The surface that this nanobody covered on its target, a DUF3168 domain-containing protein, was mostly the exposed face of a helix, flanked by loop and strand residues. Small side chains along the middle of that face left room for a close approach, while charged groups lay toward its edges. Every structure here was modelled, and every effect on binding came from a calculation on the interface rather than from an experiment.

The target sequence was: MIEYVDPIPPIRRFFKENTDVHVDANTFQLNITEGLLVRSAGGFGFSRIQMIYRSKDEGAAMSGLISCMNLLEREASSITALQGSWCEREGNPIPSKDEETGAYEAWVYMRFEHIEA

The starting nanobody was: QVQLQESGGGLVQPGGSLRLSCAASGFTFSDSVMSWVRQAPGEGREWVSVISDSTGTTYYVDSVKGRFTIARDNVKNTLYLLMDSLKSDDTAVYYCAKFDLRKPSGEGIYWGQGTQVTVSS

This is the structural model for those sequences.
């Protein structure tokens, strides 16, 4: 039996405990110029999140995102609150620019697969 | 201690080619996301290319796509940048860089000393 668990708090805690990366949930705090955002992106029978890395230029944002993505892919199954889930990216990271702040960003969707009940 | 040593820069005519190398030590190279970053005179640093710790995922800034190739040799712990069809706008100091998840601020990136690339007629 698999209970739905909001994946965002455990993932945020994982990055806080294992990195020095600034991590926000759902929206970036005001004036963040460098850091990771994790937010829910839905899912049916699985959890899907979006990871967004913000930085001072496009390549820096890509480097930061790829580093965070790879870490999560390697370690997701050890995040106890996620009930033994494993995760992988849904496509390659994509650079973008936040129109409101002008910040350079890169993003990827990550899919978490649960062990079925 | 993380150490990054670039080499292979020099003076080249427009349309020419160079191969930059970065010898890496003091960390598990195969587990690291590596970058080439350049700084032209009087300008800020620009990320040129990024390569994943696994093979396959690369990023290139638009101005070098199709001309530059990033590569890594995990046996020799060496990062490469193969530069073809060089233009005067490519003139810069090129740095090898390692993103450090424990240092995400501007100080969270390890840099080599840089190697000068000069493209002029």

Residues were numbered sequentially along each chain, not by an antibody scheme. In the starting model, the binder's framework Trp47 and its CDR2 residues Val50 and Tyr59 covered the target from Asp57 to Ser63. Val33 of CDR1 and Phe99 and Leu101 of CDR3 gathered around target Ser67. Farther along the helix, binder Asp53 made a hydrogen bond to target Asn70 and a salt bridge with Arg74.

The first trial changed binder tyrosine 59 to glutamine and leucine 101 to serine, and gave a large predicted loss. Tyr59 had hydrogen-bonded to target Glu58 and lain against Gly59 and Met62. Leu101 had rested on target Thr19, Ser67 and Leu71, with its backbone bonded to that of Asp20. The variant could not be placed reliably. Both replacements gave up nonpolar surface, but their shares of the loss could not be separated.

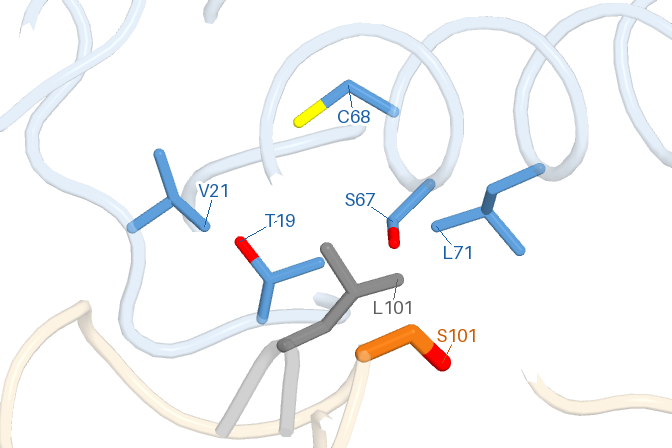
Leucine 101 to serine is laid onto the earlier pose, with the old side chain gray, the new one orange, and target residues including Thr19, Ser67 and Leu71 blue. The close-ups each come from a single predicted structure, whose polar contacts are dashed; the discussion ignores those that don't recur across predictions.

With valine 33 to threonine in CDR1, the nanobody was predicted to bind more weakly than the start. Val33 had sat against target Ile66 and Ser67, and no dependable arrangement emerged for the variant. Threonine is nearly the same shape but has a hydroxyl in place of a methyl, so the cost may have come from partly burying a polar group.

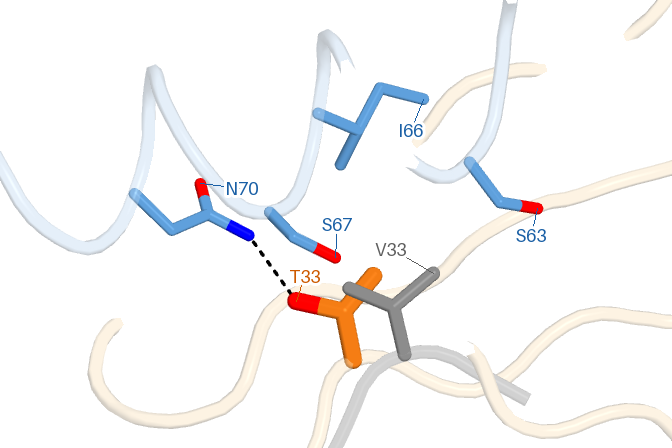
Valine 33 to threonine is shown with target Ser63, Ile66, Ser67 and Asn70.

Changing threonine 57 to tryptophan in CDR2 lowered predicted affinity. The replacement removed the hydroxyl of a residue that had hydrogen-bonded to target Arg89. The indole may also have been too bulky for this spot, although the model was too uncertain to show where it went.

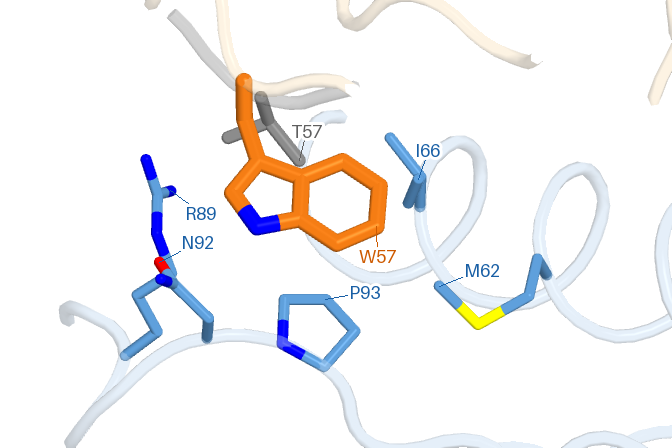
Threonine 57 to tryptophan appears among target Met62, Ile66, Arg89, Asn92 and Pro93.

Tyrosine 59 to arginine brought a large predicted loss. One might have expected arginine to pair with target Glu58, but no trustworthy pose supported that. The tyrosine had offered both a hydrogen bond and a flat ring over target Gly59 and Met62, and a flexible charged chain was probably a poor substitute for that cover.

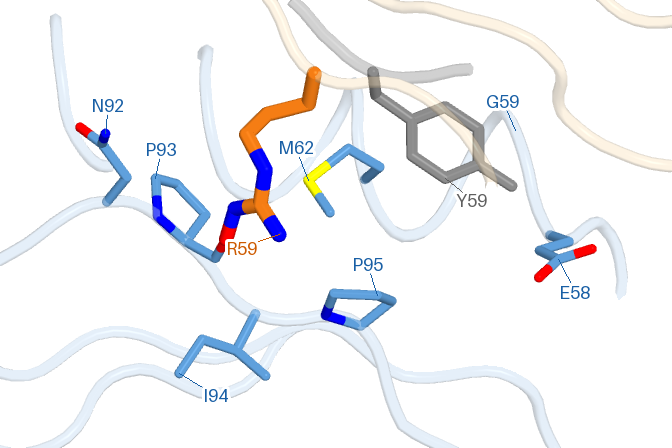
Tyrosine 59 to arginine is drawn with target Glu58, Gly59, Met62 and the stretch from Asn92 to Pro95.

After leucine 101 to tyrosine in CDR3, predicted affinity was far lower. The leucine had fitted between target Thr19 and the helix residues Ser67 and Leu71, whereas the variant had no well-defined placement. A longer, rigid ring with a polar tip may not have suited a space occupied by a branched aliphatic group.

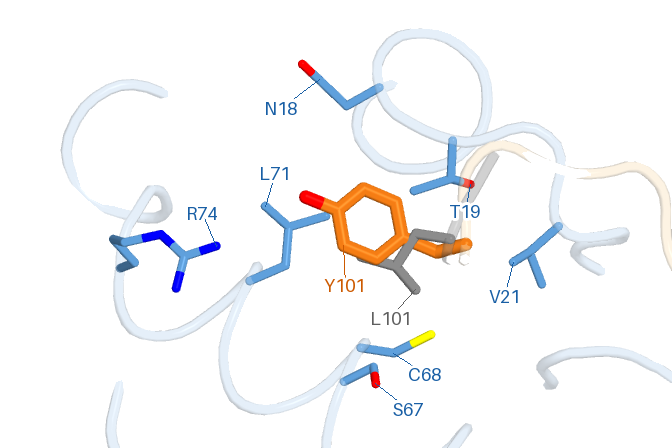
Leucine 101 to tyrosine is shown near target Thr19, Val21, Ser67, Cys68 and Leu71.

The next trial combined arginine 102 to histidine with proline 104 to tyrosine, and the result was predicted to bind much more weakly. Both original CDR3 residues had only grazed target Asp20, and the new complex was uncertain, so the contacts did not explain the loss. Removing a proline could have changed the shape of the loop, but this trial did not isolate that effect.

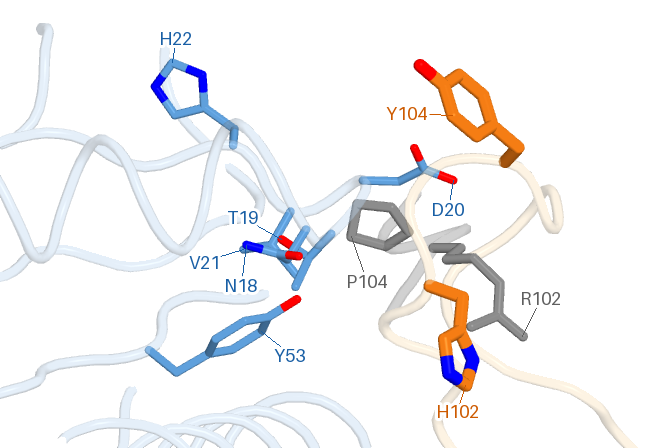
Arginine 102 to histidine and proline 104 to tyrosine appear beside target Asn18 through His22 and Tyr53.

Valine 50 to leucine together with tyrosine 59 to methionine produced a large predicted loss. Val50 had lain against target Ser63, next to the patch under Tyr59, and the variant found no convincing position. Leucine may have crowded the helix, or methionine may have failed to replace the ring and its hydrogen bond, or both.

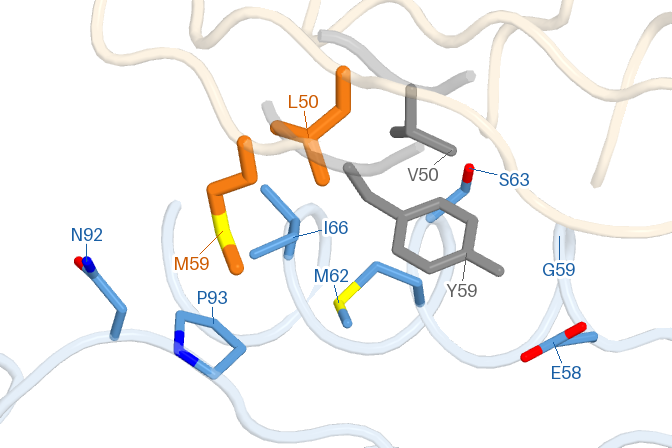
Valine 50 to leucine and tyrosine 59 to methionine are shown with target Glu58, Gly59, Met62, Ser63 and Ile66.

Serine 52 to tyrosine in CDR2 was predicted to weaken binding. The serine had made only glancing contact with target Ile66 and Asn70. Enlarging it left the pose uncertain, which suggested that the light contact did not mean there was room for an aromatic ring.

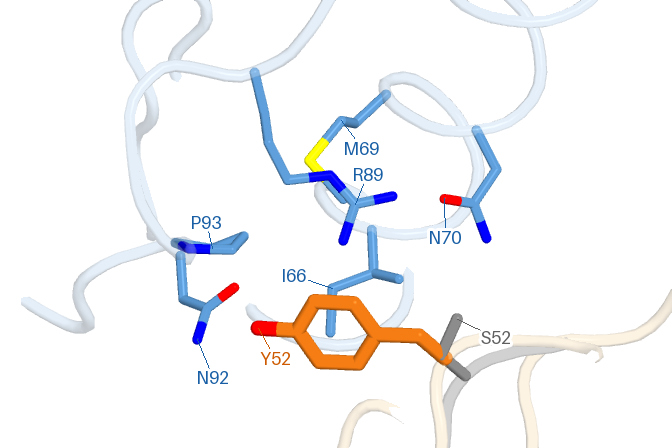
Serine 52 to tyrosine is drawn near target Ile66, Met69, Asn70 and Arg89.

For tyrosine 59 to lysine, predicted affinity fell far below that of the start, which was still the running best. No reliable contacts replaced those with target Glu58, Gly59 and Met62. As with arginine, a positive charge near the glutamate apparently could not make up for the phenol ring.

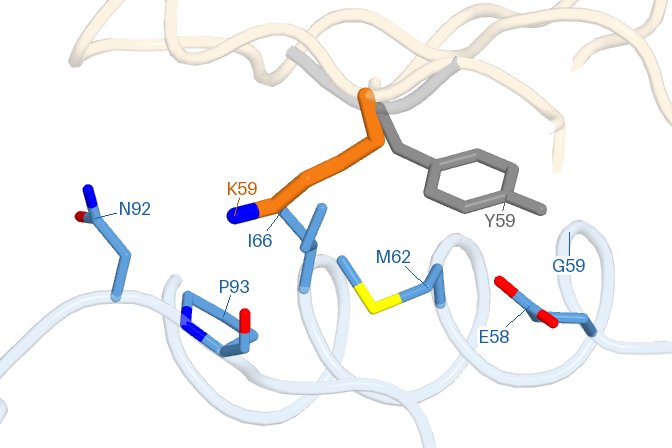
Tyrosine 59 to lysine is laid onto the earlier pose beside target Glu58, Gly59 and Met62.

Glycine 108 to asparagine in CDR3 gave a predicted gain and became the running best. The glycine had made no consistent contact, while the asparagine brushed target Asp20 and Val21. A small polar side chain may have suited this edge of the site, or replacing glycine may have steadied the loop. Contacts so light could not settle the matter.

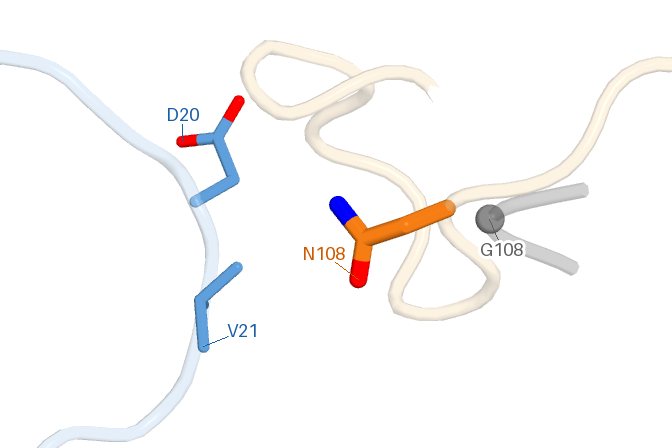
Glycine 108 to asparagine is shown with target Asp20 and Val21.

On that background, tyrosine 59 to serine was predicted to bind far more weakly. Serine kept a hydroxyl, but probably could neither reach target Glu58 nor cover Gly59 and Met62 as tyrosine had. The model gave no settled arrangement for this complex.

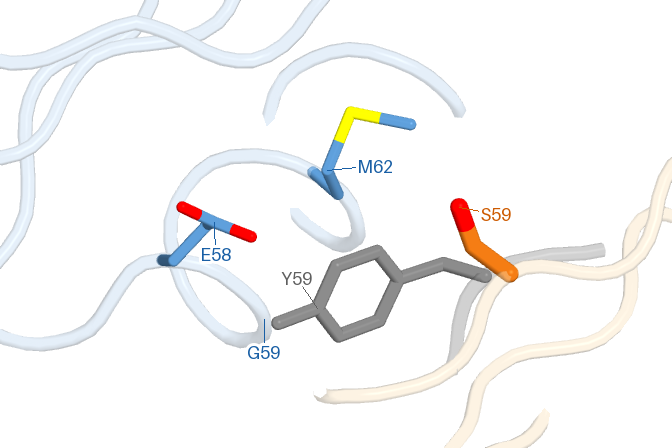
Tyrosine 59 to serine is superimposed on the earlier pose with target Glu58, Gly59 and Met62.

Serine 54 to glutamate in CDR2 raised predicted affinity, and Glu54 joined Asn108 in the running best. Neither the old nor the new side chain touched the target consistently, so direct contacts did not account for the gain. Longer-range attraction to target Arg89 was one possibility.

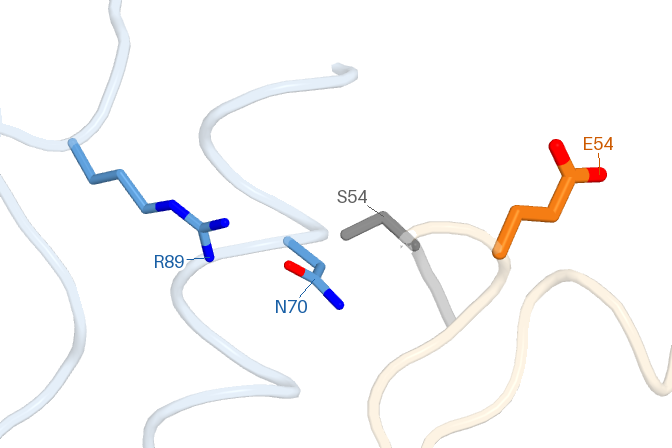
Serine 54 to glutamate appears with target Asn70 and Arg89.

A large predicted loss followed phenylalanine 99 to valine in CDR3. In the running best, the ring had pressed against target Val21, Tyr53, Gly64 and Ser67. Valine held no lasting contact, the nanobody shifted, and binder Val33 lost its packing against target Ser67. The ring seemed to span a gap that valine could not, helping to set the position of the whole binder.

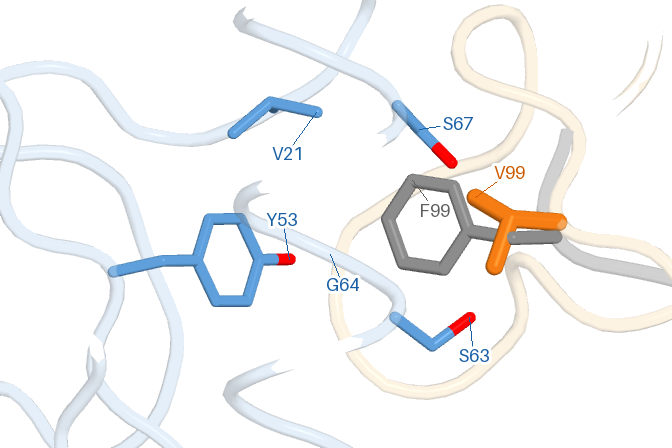
Phenylalanine 99 to valine is drawn among target Val21, Tyr53, Ser63, Gly64 and Ser67.

With arginine 102 to glutamate, predicted affinity was lower. Although peripheral at the start, Arg102 in the running best hydrogen-bonded to the backbone of target Glu17 and Asn18 and lay along Asn18 and Thr19. Glutamate only skimmed Asn18 and Asp20, and binder Phe99 lost contact with target Val21. A carboxylate cannot donate hydrogen bonds to backbone carbonyls, which likely contributed to the loss.

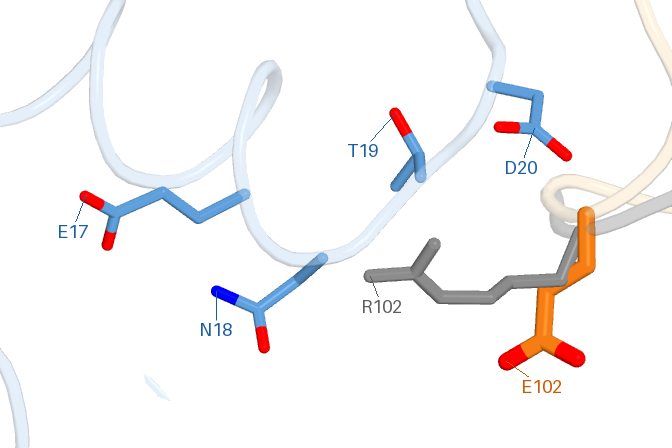
Arginine 102 to glutamate is shown beside target Glu17, Asn18, Thr19 and Asp20.

Threonine 57 to serine caused a large predicted loss. By this stage the threonine was only in light contact with target Arg89, and the serine made a similarly faint contact with Asn92. That exchange hardly explained so large an effect. The missing methyl may have mattered for local shape or for nonpolar cover.

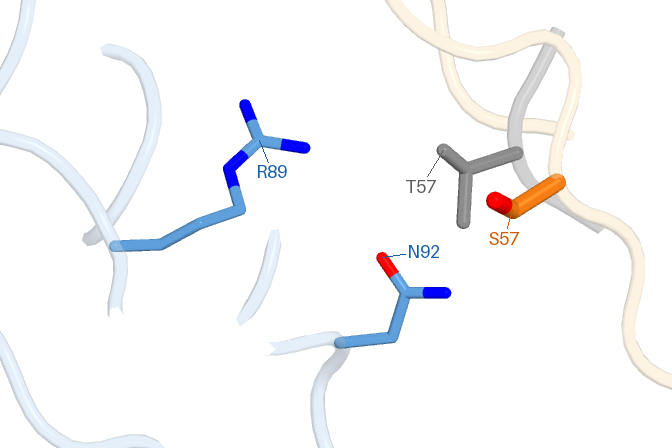
Threonine 57 to serine appears with target Arg89 and Asn92.

The variant carrying arginine 102 to serine was predicted to bind much more weakly than the running best. The hydrogen bonds to the backbone of target Glu17 and Asn18 disappeared, leaving a marginal contact with Asp20. Binder Phe99 also came away from target Val21, and binder Leu101 from Cys68. The long arginine therefore seemed to help seat its CDR3 neighbours as well.

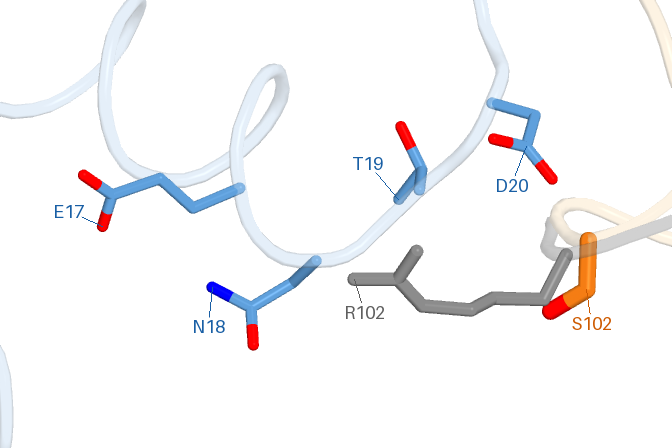
Arginine 102 to serine is drawn with target Glu17 through Asp20.

Threonine 57 to isoleucine, made with isoleucine 109 to valine, gave a predicted gain, and both were carried into the running best. Where threonine had just reached target Arg89, Ile57 nestled against Ile66, Asn92 and Pro93. Binder position 109 in CDR3 had no stable contact before or after, and Phe99 lost its contact with target Val21. The new packing made Ile57 the likelier contributor, though neither replacement was tested alone. A medium-sized branched side chain at 57 would also fit the earlier results, with serine too small and tryptophan too large.

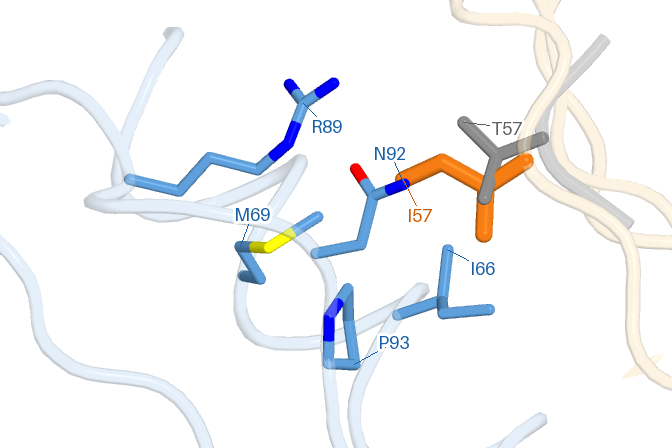
Threonine 57 to isoleucine is shown among target Ile66, Met69, Arg89, Asn92 and Pro93.

Pairing phenylalanine 99 to leucine with asparagine 108 to tyrosine left predicted affinity far lower. Phe99 had been seated on target Tyr53, Ser63, Gly64 and Ser67, whereas leucine merely grazed the helix. Tyr108 went beyond the asparagine's light contacts, lying against target Asp20 and hydrogen-bonding to its backbone. Binder Asp53 and Leu101 also gained packing against target Asn70 and Val21, respectively. However, binder Val33 lost target Ser63, and Trp47 lost both its packing and its backbone hydrogen bond with target Asp57. Additions at the rim apparently did not offset a looser hold on the helix, though neither replacement could be blamed alone.

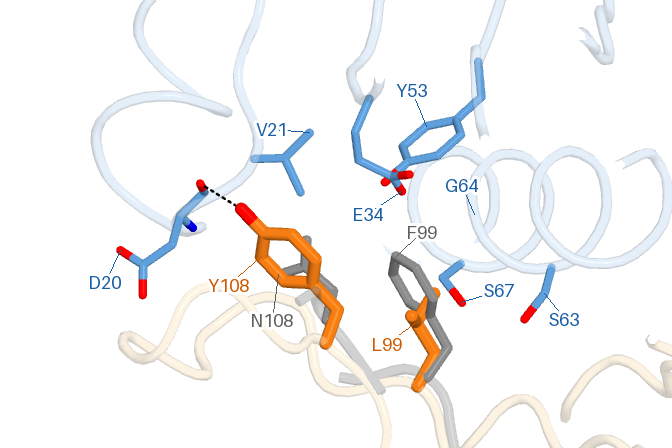
Phenylalanine 99 to leucine and asparagine 108 to tyrosine appear with target Asp20, Val21, Tyr53, Ser63, Gly64 and Ser67.

The best design overall carried serine 54 to glutamate, threonine 57 to isoleucine, glycine 108 to asparagine and isoleucine 109 to valine. It was predicted to bind far more tightly than the start, and its interface was modelled with confidence.

Its sequence was: QVQLQESGGGLVQPGGSLRLSCAASGFTFSDSVMSWVRQAPGEGREWVSVISDETGITYYVDSVKGRFTIARDNVKNTLYLLMDSLKSDDTAVYYCAKFDLRKPSGENVYWGQGTQVTVSS

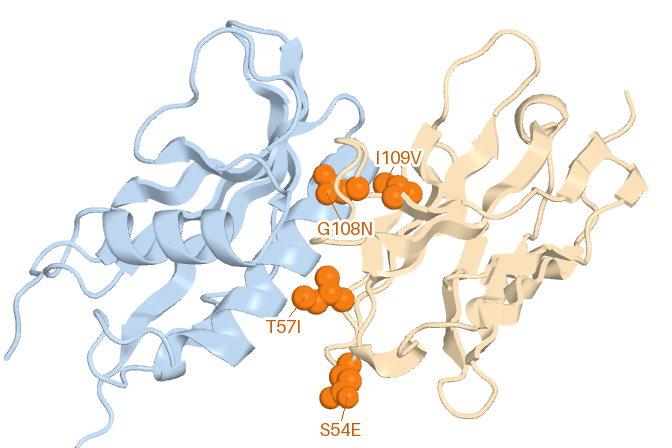
The final complex is shown with the target pale blue, the binder pale orange, and the side chains that differ from the start as orange spheres.

Taken together, the predictions favored a binder that covered the target helix with aromatic and aliphatic side chains. The clearest preferences were for Tyr59, lying over target Gly59 and Met62 while bonding to Glu58, and Phe99, lying over target Gly64 and Tyr53. In both places a glycine left the helix open to a flat ring. Binder Val33 and Leu101 supplied compact nonpolar surfaces around target Ser67, and Arg102 reached the backbone of target Asn18. Binder Trp47, Val50, Asp53 and Thr55 also contacted the target in the final model, but none was varied on its own.

Around that core, the predictions favored a branched side chain of moderate size at binder position 57, with isoleucine in the best design, along with glutamate at 54 and asparagine at 108. They disfavored giving up the rings at 59 and 99, putting a hydroxyl at 33, exchanging Arg102 for a short or acidic residue, and introducing large aromatics at 52, 57 or 101.